# Shaping a nanobody against 2''-aminoglycoside nucleotidyltransferase

Target, the *Klebsiella pneumoniae* enzyme: MDTTQVTLIHKILAAADERNLPLWIGGGWAIDARLGRVTRKHDDIDLTFPGERRGELEAIVEMLGGRVMEELDYGFLAEIGDELLDCEPAWWADEAYEIAEAPQGSCPEAAEGVIAGRPVRCNSWEAIIWDYFYYADEVPPVDWPTKHIESYRLACTSLGAEKVEVLRAAFRSRYAA

Starting nanobody (VHH): QLQLVESGGGLVQAGGSMRLSCAASGTITSRIMGWHRQAPGKQRELVARIFAVTTRYDDSVKGRFTISRDNTKNTVYLQMNSLKVEDTAVYYCAAEVKRLSRTAPPIEYWGQGTQVTVSS

Folding the sequences together gives this model.
């Protein structure tokens, strides 16, 4: 397990807490956080942030010696040391932050995961799994990197087969031609 | 296989405006949609992209060009104002699948292009 990423996650979250800035762990680290264990090495750290408060997240990145590397189509990429942060905005929708196009409840207010003993906010199982559906429509699972197949199976098992089927039906309905 | 067809190009005077359209054969709401352009003898370059509520523009067109979409018509638009001779190019519509990670190969669909010519 790469303790450098865990240490960095804790530093980012501590700085965000000082500003009352909610951040959600996403992607592979969100799966691990929700499971309460590290399941594999991760290429980057996925974060969801309040879109109107992007400048505060950038200030935290700079305070920790990092910089914004690249504008992404859905957010931005930052670097701190050798670690990459893949940052995606969420927007206030009625009573909660939501990732655009994701199922409702994508950014739970409560800390529902744990990373090395620290409770962390993380994206919902539904939002995590929803991201795989975009890719599955274009790339057959046989062509996926093994780590993504394994992570997908862990997430689906954790949410449960019946709920995954409901979620898949919702995705198809939303994006049917 | 998603198909993209551009329209709306043509000849326009410098300082004028033009609106390009890109009709897609299927839904565009789940995809990153964009416009690229290729001037004679140059490489194709990004002009604008849109995904969900996020838009992104090349510095040379900021404040002059606006990307938008109508999901009910599966159509993406590029509104081009204050056109300059330097904007002369073939404009291409593109659709990209949101990738699982930076290491996943990109999947892109491209239109055939529409010519925009800005005369002085």
């Amino acid at each position: 397990m790469d303790t450098t990423q865990v240490t960095l996650i804790h530093k980012i979250l501590a700085a965000a807490d000082e500003r009352n800035l909610p951040l959600w762990i996403g992607g592979g680290w969100a799966i691990d956080a929700r499971l309460g264990r590290v399941t594999r090495k991760h290429d980057d750290i996925d974060l969801t942030f309040p879109g109107e408060r992007r400048g505060e997240l950038e200030a935290i990145v700079e305070m920790l010696g990092g910089r914004v590397m690249e504008e992404l189509d859905y957010g931005f990429l930052a670097e701190i040391g050798d670690e990459l942060l893949d940052c995606e905005p969420a927007w206030w929708a009625d009573e909660a932050y939501e990732i655009a196009e994701a199922p409702q409840g994508s950014c739970p207010e409560a800390a529902e995961g744990v990373i090395a003993g620290r409770p962390v906010r993380c994206n919902s199982w539904e939002a995590i799994i929803w991201d795989y559906f975009y890719y599955a429509d274009e790339v057959p699972p046989v062509d996926w990197p093994t780590k993504h197949i394994e992570s997908y199976r862990l997430a689906c098992t954790s949410l449960g087969a019946e709920k995954v089927e409901v979620l898949r039906a919702a995705f198809r309905s939303r994006y049917a031609a | 296989q998603l198909q993209l067809v551009e329209s709306g190009g043509g000849l326009v005077q410098a300082g004028g405006s033009m609106r390009l359209s890109c009709a897609a054969s299927g839904t565009i709401t789940s995809r990153i949609m964009g416009w690229h352009r290729q001037a004679p003898g140059k490489q194709r370059e990004l002009v604008a992209r849109i995904f969900a509520v996020t838009t992104r523009y090349d510095d040379s067109v900021k404040g002059r060009f606006t990307i938008s979409r109508d999901n009910t018509k599966n159509t993406v638009y590029l509104q081009m104002n204050s056109l300059k001779v330097e904007d002369t190019a073939v404009y291409y519509c593109a659709a990209e699948v949101k990738r699982l990670s930076r290491t996943a190969p990109p999947i892109e669909y491209w239109g055939q292009g529409t010519q925009v010519t800005v005369s002085s």

The site on the enzyme is rich in acidic residues, including Asp43, Asp44, Asp73 and Glu101 in loops and Glu138 in a helix. Its Tyr74, Tyr134, Tyr135 and Tyr175 offer aromatic surfaces, while Lys147 and His148 add polar partners.

All structures and binding outcomes here come from computation, and none has been checked by experiment. Changes always refer to the binder. Numbering runs sequentially along each chain and follows no antibody scheme.

## Round 1: Arg56Tyr

What happens when an aromatic ring replaces a positive charge in CDR2?

Prediction: Arg56Tyr is expected to hurt, so the starting design remains the current lead. Neither version can be placed reliably on the target, leaving no contacts to explain the difference.

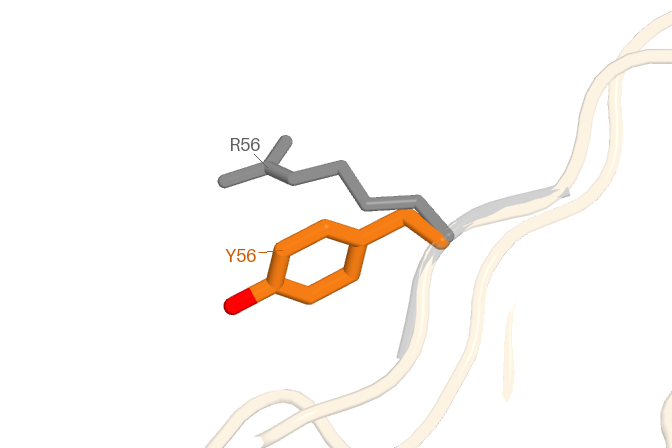
Arg56Tyr, with the old binder overlaid on the new pose, shows the old side chain in gray and the new in orange, with no target residue (blue in other close-ups) near enough to draw. In every panel, a dashed line is a polar contact in that particular model; a bond that most other predictions lack is treated as absent in the text.

## Round 2: Ile32Val, Val97Leu, Arg102Ser

How does the binder fare with two resized hydrophobic residues and one less arginine?

Prediction: Ile32Val, Val97Leu and Arg102Ser together underperform in silico and are dropped. The binding geometry stays uncertain, so the cause is unclear.

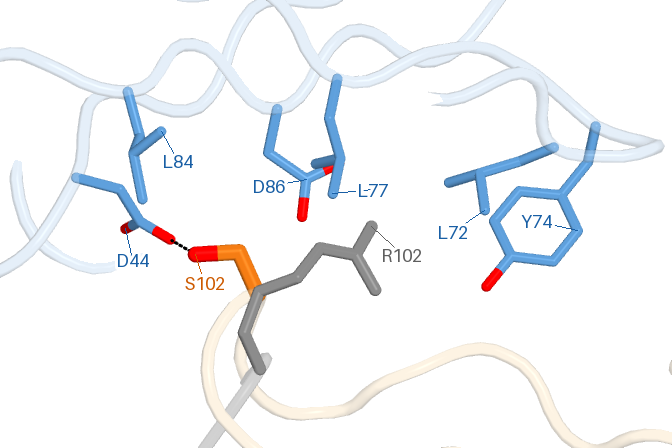
Arg102Ser is shown with target residues including Asp44, Tyr74, Leu77 and Asp86.

## Round 3: Ser30Met, Ile32His, Lys98His, Ser101Glu

What follows from reshaping CDR1 while making CDR3 more negative?

Prediction: Ser30Met, Ile32His, Lys98His and Ser101Glu are expected to hurt as a set and are not kept. An acidic site may disfavor this shift in charge, but there is no dependable pose to check that against.

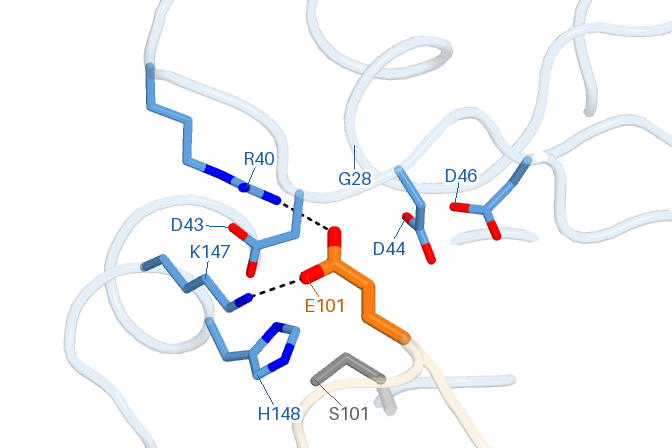
Ser101Glu appears with target residues including Asp43, Asp44, Lys147 and His148.

## Round 4: Thr29Ser, Ser30Gly, Val53Asp, Val97Leu

Does a trimmed CDR1 combine well with an acid in CDR2 and a leucine in CDR3?

Prediction: With Thr29Ser, Ser30Gly, Val53Asp and Val97Leu, the binder underperforms the current lead in silico. Its placement is again unresolved, and no single change can be blamed.

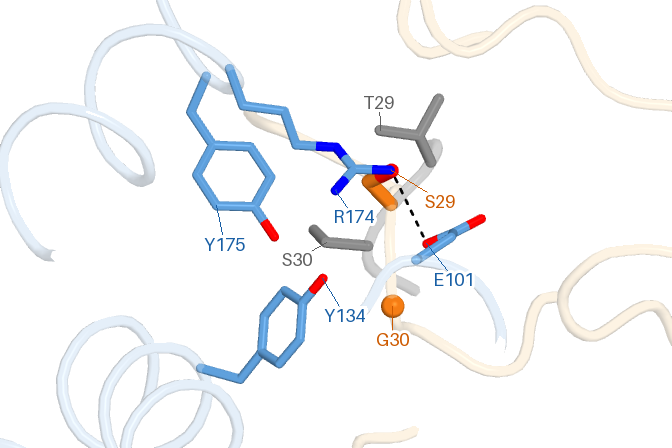
Thr29Ser and Ser30Gly are drawn with target Glu101, Tyr134, Arg174 and Tyr175.

## Round 5: Arg56Asn

How does a short, neutral amide compare with arginine in CDR2?

Prediction: Arg56Asn underperforms in silico, and the starting design stays. Both tyrosine and asparagine fall short of arginine in this background, though no trustworthy contacts show why.

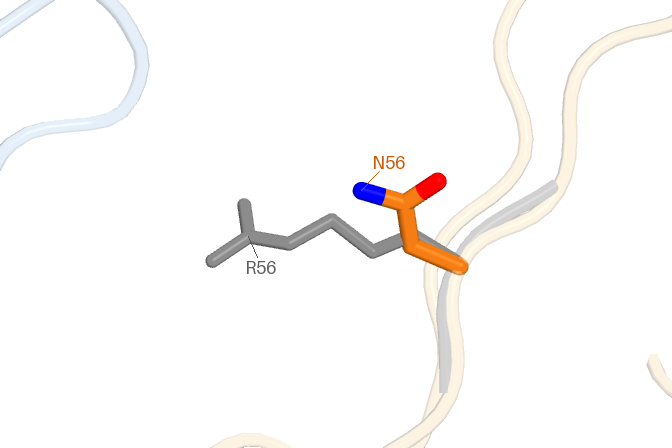
Arg56Asn is shown with the old binder overlaid on the new pose and no target residue within drawing range.

## Round 6: Thr29Ser, Ser30Gly, Phe51Tyr, Ala104Asp

What if the trimmed CDR1 comes with an extra hydroxyl in CDR2 and an acid in CDR3?

Prediction: Thr29Ser, Ser30Gly, Phe51Tyr and Ala104Asp are expected to help greatly, and this variant becomes the current lead.

The modelled binder now has a well-defined pose. Its Ser29 rests against target Tyr175, and the Gly30 backbone hydrogen-bonds to target Glu101. Binder Tyr51 lies against the enzyme's Asp73 and Tyr74, while binder Asp104 hydrogen-bonds to target His148, a natural pairing of carboxylate and imidazole.

Round 4 contains the same CDR1 pair, so the accompanying changes evidently matter, although their separate effects are unknown.

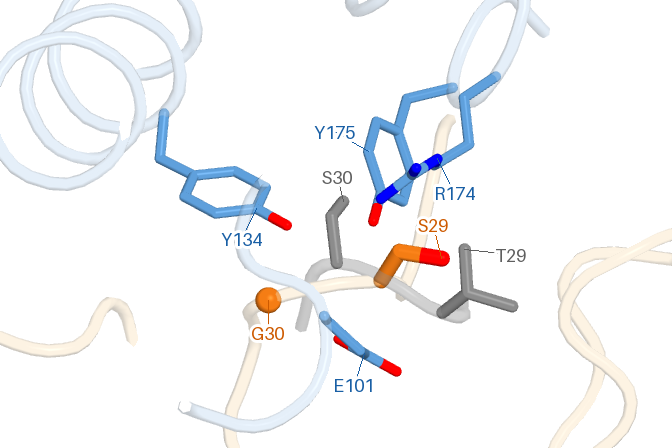
Thr29Ser and Ser30Gly appear beside target Glu101, Tyr134, Arg174 and Tyr175.

## Round 7: Arg31Phe, Ile32Val, Val53Asp, Arg102Pro

What comes of replacing two arginines, shortening an isoleucine and adding an acid?

Prediction: Arg31Phe, Ile32Val, Val53Asp and Arg102Pro underperform by a wide margin in silico and are discarded.

In the current lead, Arg31 forms a salt bridge with target Glu138, Ile32 touches target Asp73, and Arg102 leans on target Leu77. The variant has no reliable pose at all. Proline may distort CDR3, and the more negative charge may suit this site poorly, but neither effect is isolated.

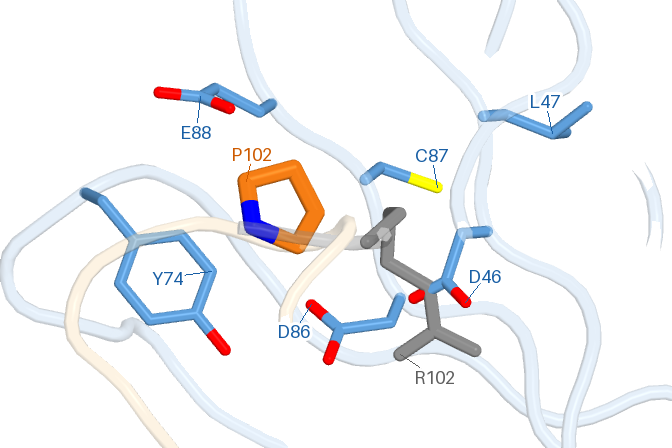
Arg102Pro, with the old binder overlaid on the new pose, is shown near target residues including Asp46, Tyr74, Asp86 and Glu88.

## Round 8: Gly30Val

Is there room for a branched side chain at this CDR1 position?

Prediction: Gly30Val is expected to hurt, so glycine stays.

The backbone hydrogen bond to target Glu101 disappears, and valine only grazes target Glu138. Binder Arg31 loses its salt bridge and Thr27 its contact with target Tyr175, although binder Ser29 gains target Asp137 and Phe171 as partners. Glycine may permit a loop shape that valine resists.

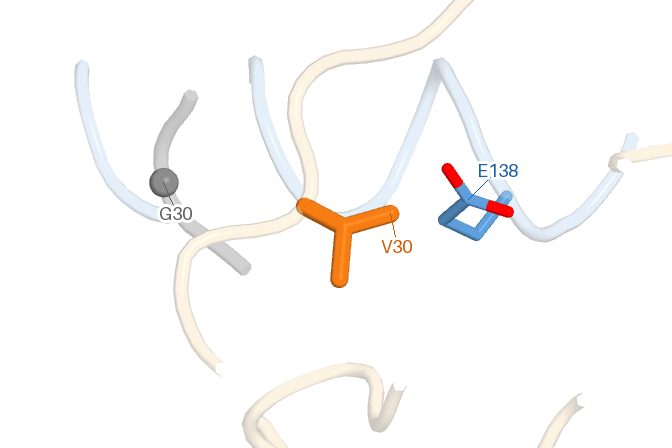
Gly30Val is shown with target Glu138, the old binder overlaid on the new pose.

## Round 9: Ser29Ile, Ile32Val, Arg56Thr, Thr103Ser

How does one larger side chain balance against three smaller ones?

Prediction: Ser29Ile, Ile32Val, Arg56Thr and Thr103Ser probably underperform in silico, and the current lead stands.

Binder position 29 shifts from target Tyr175 to Arg174, and position 56 gives up its salt bridge with target Asp73. The binder's Val32 and Ser103 preserve the earlier contacts. Gains elsewhere, including a salt bridge from binder Lys98 to target Asp131, seem not to compensate.

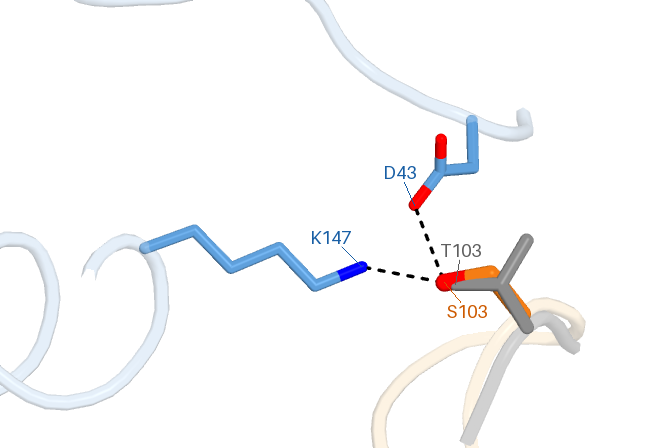
Thr103Ser is drawn with target Asp43 and Lys147.

## Round 10: Arg31His, Ile32Val, Thr54Gly, Thr103Ser

What is the effect of shrinking side chains in all three CDRs?

Prediction: Arg31His, Ile32Val, Thr54Gly and Thr103Ser are expected to hurt severely, and none is carried forward.

Binder His31 touches and hydrogen-bonds to target Glu138 in place of the salt bridge. Ser103 in the binder keeps its hydrogen bonds but no longer nestles against target Asp43. Target Asp73 loses its salt bridge with binder Arg49 and its faint contact with position 54, perhaps because glycine loosens CDR2. The bond from binder Gly30 to target Glu101 also goes.

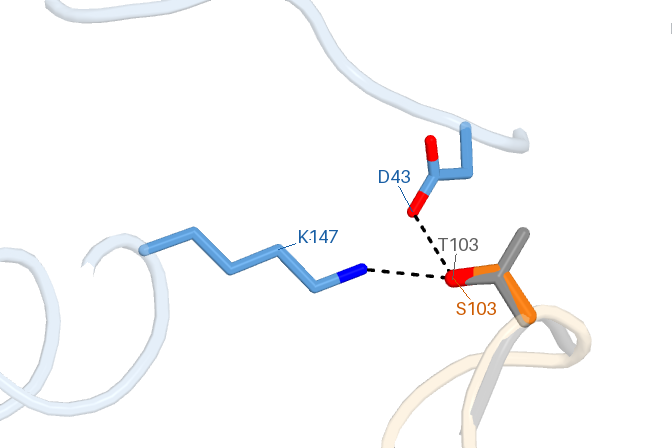
Thr103Ser appears alongside target Asp43 and Lys147.

## Round 11: Arg31Phe, Val97Leu, Arg102Thr

How do phenylalanine and threonine serve in place of two arginines, alongside a longer hydrophobic residue?

Prediction: Arg31Phe, Val97Leu and Arg102Thr together outperform the current lead in silico, and all three are adopted.

In CDR3, Leu97 keeps valine's contact with target Glu138 and also reaches the ring of target Tyr135. Binder Thr102 trades contact with target Leu77 for a hydrogen bond to target Asp44, a good partner for a hydroxyl. Binder Phe31 still touches target Glu138 but cannot form a salt bridge. The gains plausibly outweigh both that loss and the loss of the bond between binder Gly30 and target Glu101.

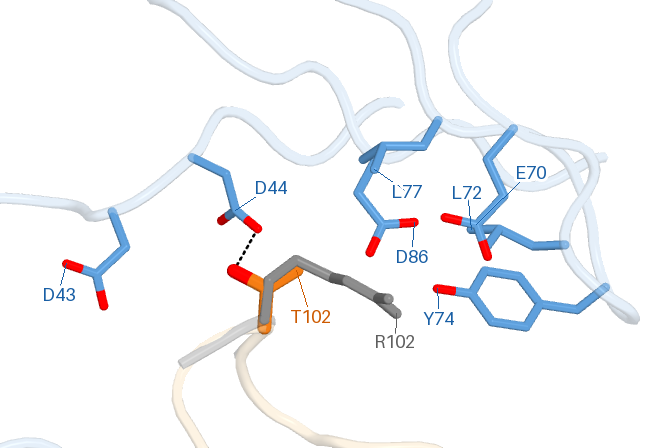
Arg102Thr is shown among target residues including Asp43, Asp44, Tyr74 and Leu77.

## Round 12: Phe31His

Does the polarity of this CDR1 ring matter?

Prediction: Phe31His is expected to help slightly and joins the current lead.

Both rings rest against target Glu138, but a polar imidazole may be the better neighbor for a carboxylate. Binder Thr27 and Leu97 also gain contact with target Tyr134, and binder Thr102 adds a backbone hydrogen bond to target Asp44.

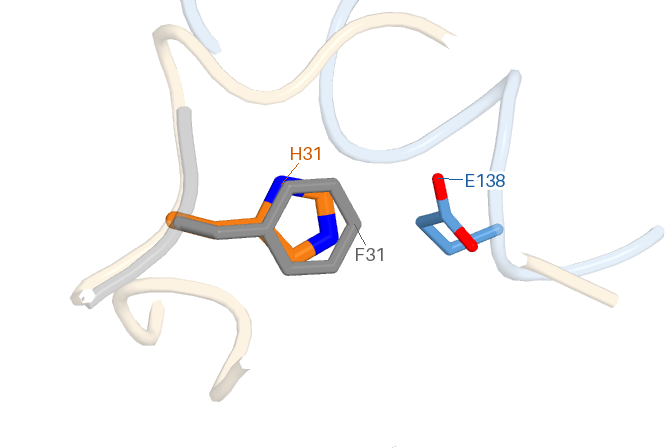
Phe31His is drawn beside target Glu138.

## Round 13: Ser29Ile, Ile32Val, Leu97Pro, Thr103Ser

What happens when CDR1 loses a hydroxyl, CDR3 gains a proline and each has another residue shortened?

Prediction: Ser29Ile, Ile32Val, Leu97Pro and Thr103Ser underperform heavily in silico and are set aside.

In the current lead, Ser29 hydrogen-bonds to target Glu101, Tyr134 and Tyr175. Isoleucine touches all three but has no hydroxyl to make those bonds. Binder Pro97 retains target Glu138 but loses target Tyr134 and Tyr135, and binder His31 loses its contact too. The lost bonds, the lost packing or both could explain the drop.

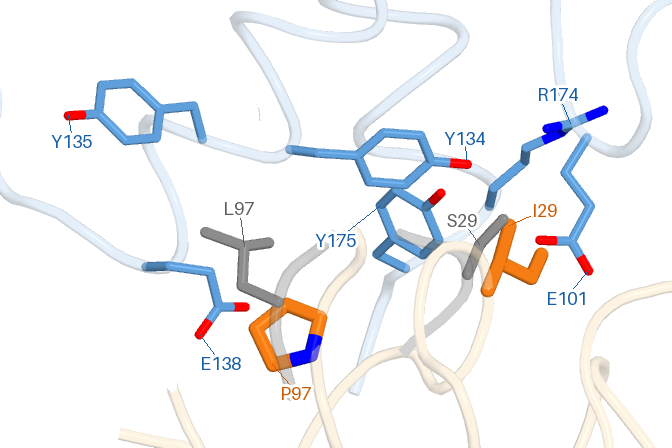
Ser29Ile and Leu97Pro appear with target Glu101, Tyr134, Tyr135, Glu138, Arg174 and Tyr175.

## Round 14: Ile32Val, Val53Gly, Thr54Ser, Arg56Thr

How does the interface respond to smaller side chains in and beside CDR2?

Prediction: Ile32Val, Val53Gly, Thr54Ser and Arg56Thr come out about level in silico, so the current lead is retained.

Binder Val32 keeps target Asp73 and adds target Tyr74, while positions 53 and 54 have only glancing contacts to lose. Binder Thr56 merely brushes target Asp73, suggesting that arginine's salt bridge is either dispensable here or offset by the other changes.

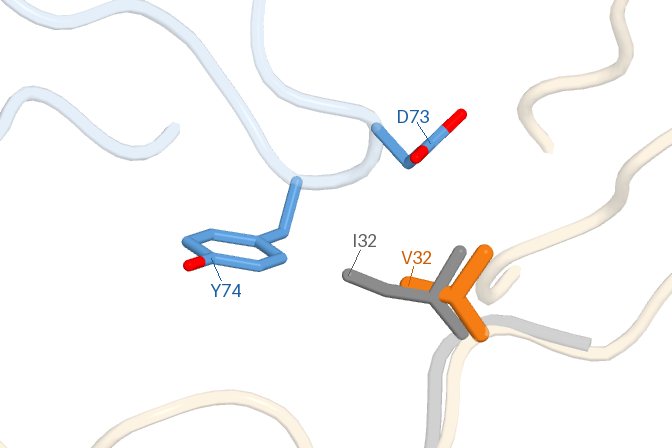
Ile32Val is shown with target Asp73 and Tyr74.

## The resulting design

The best design overall comes from round 12 and far outperforms the start in silico. It carries Thr29Ser, Ser30Gly, Arg31His, Phe51Tyr, Val97Leu, Arg102Thr and Ala104Asp.

Final sequence: QLQLVESGGGLVQAGGSMRLSCAASGTISGHIMGWHRQAPGKQRELVARIYAVTTRYDDSVKGRFTISRDNTKNTVYLQMNSLKVEDTAVYYCAAELKRLSTTDPPIEYWGQGTQVTVSS

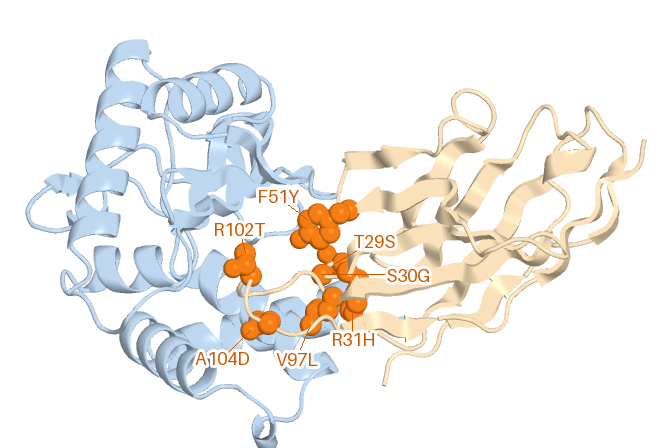
The whole complex shows the target in pale blue and the binder in pale orange, with side chains that differ from the start as orange spheres.

## What this target wants from a binder

In CDR1, the predictions favor a small hydroxyl at position 29 for target Glu101, Tyr134 and Tyr175, glycine at 30, and a polar ring at 31 beside target Glu138. In CDR2, Tyr51 meets target Tyr74, while the binder's Arg49 and Arg56 pair with target Asp73.

In CDR3, they favor leucines at 97 and 100 against the target's helical tyrosines, and lysine at 98 opposite target Glu88. Short polar side chains at 101 through 104 supply hydrogen bonds to target Asp43, Asp44, Lys147 and His148.

The predictions argue against valine at 30 and, in the starting background, tyrosine or asparagine at 56. They also disfavor designs with proline at 97 or 102, isoleucine at 29, aspartate at 53 or serine at 103, though these changes appear only in groups and cannot be blamed individually.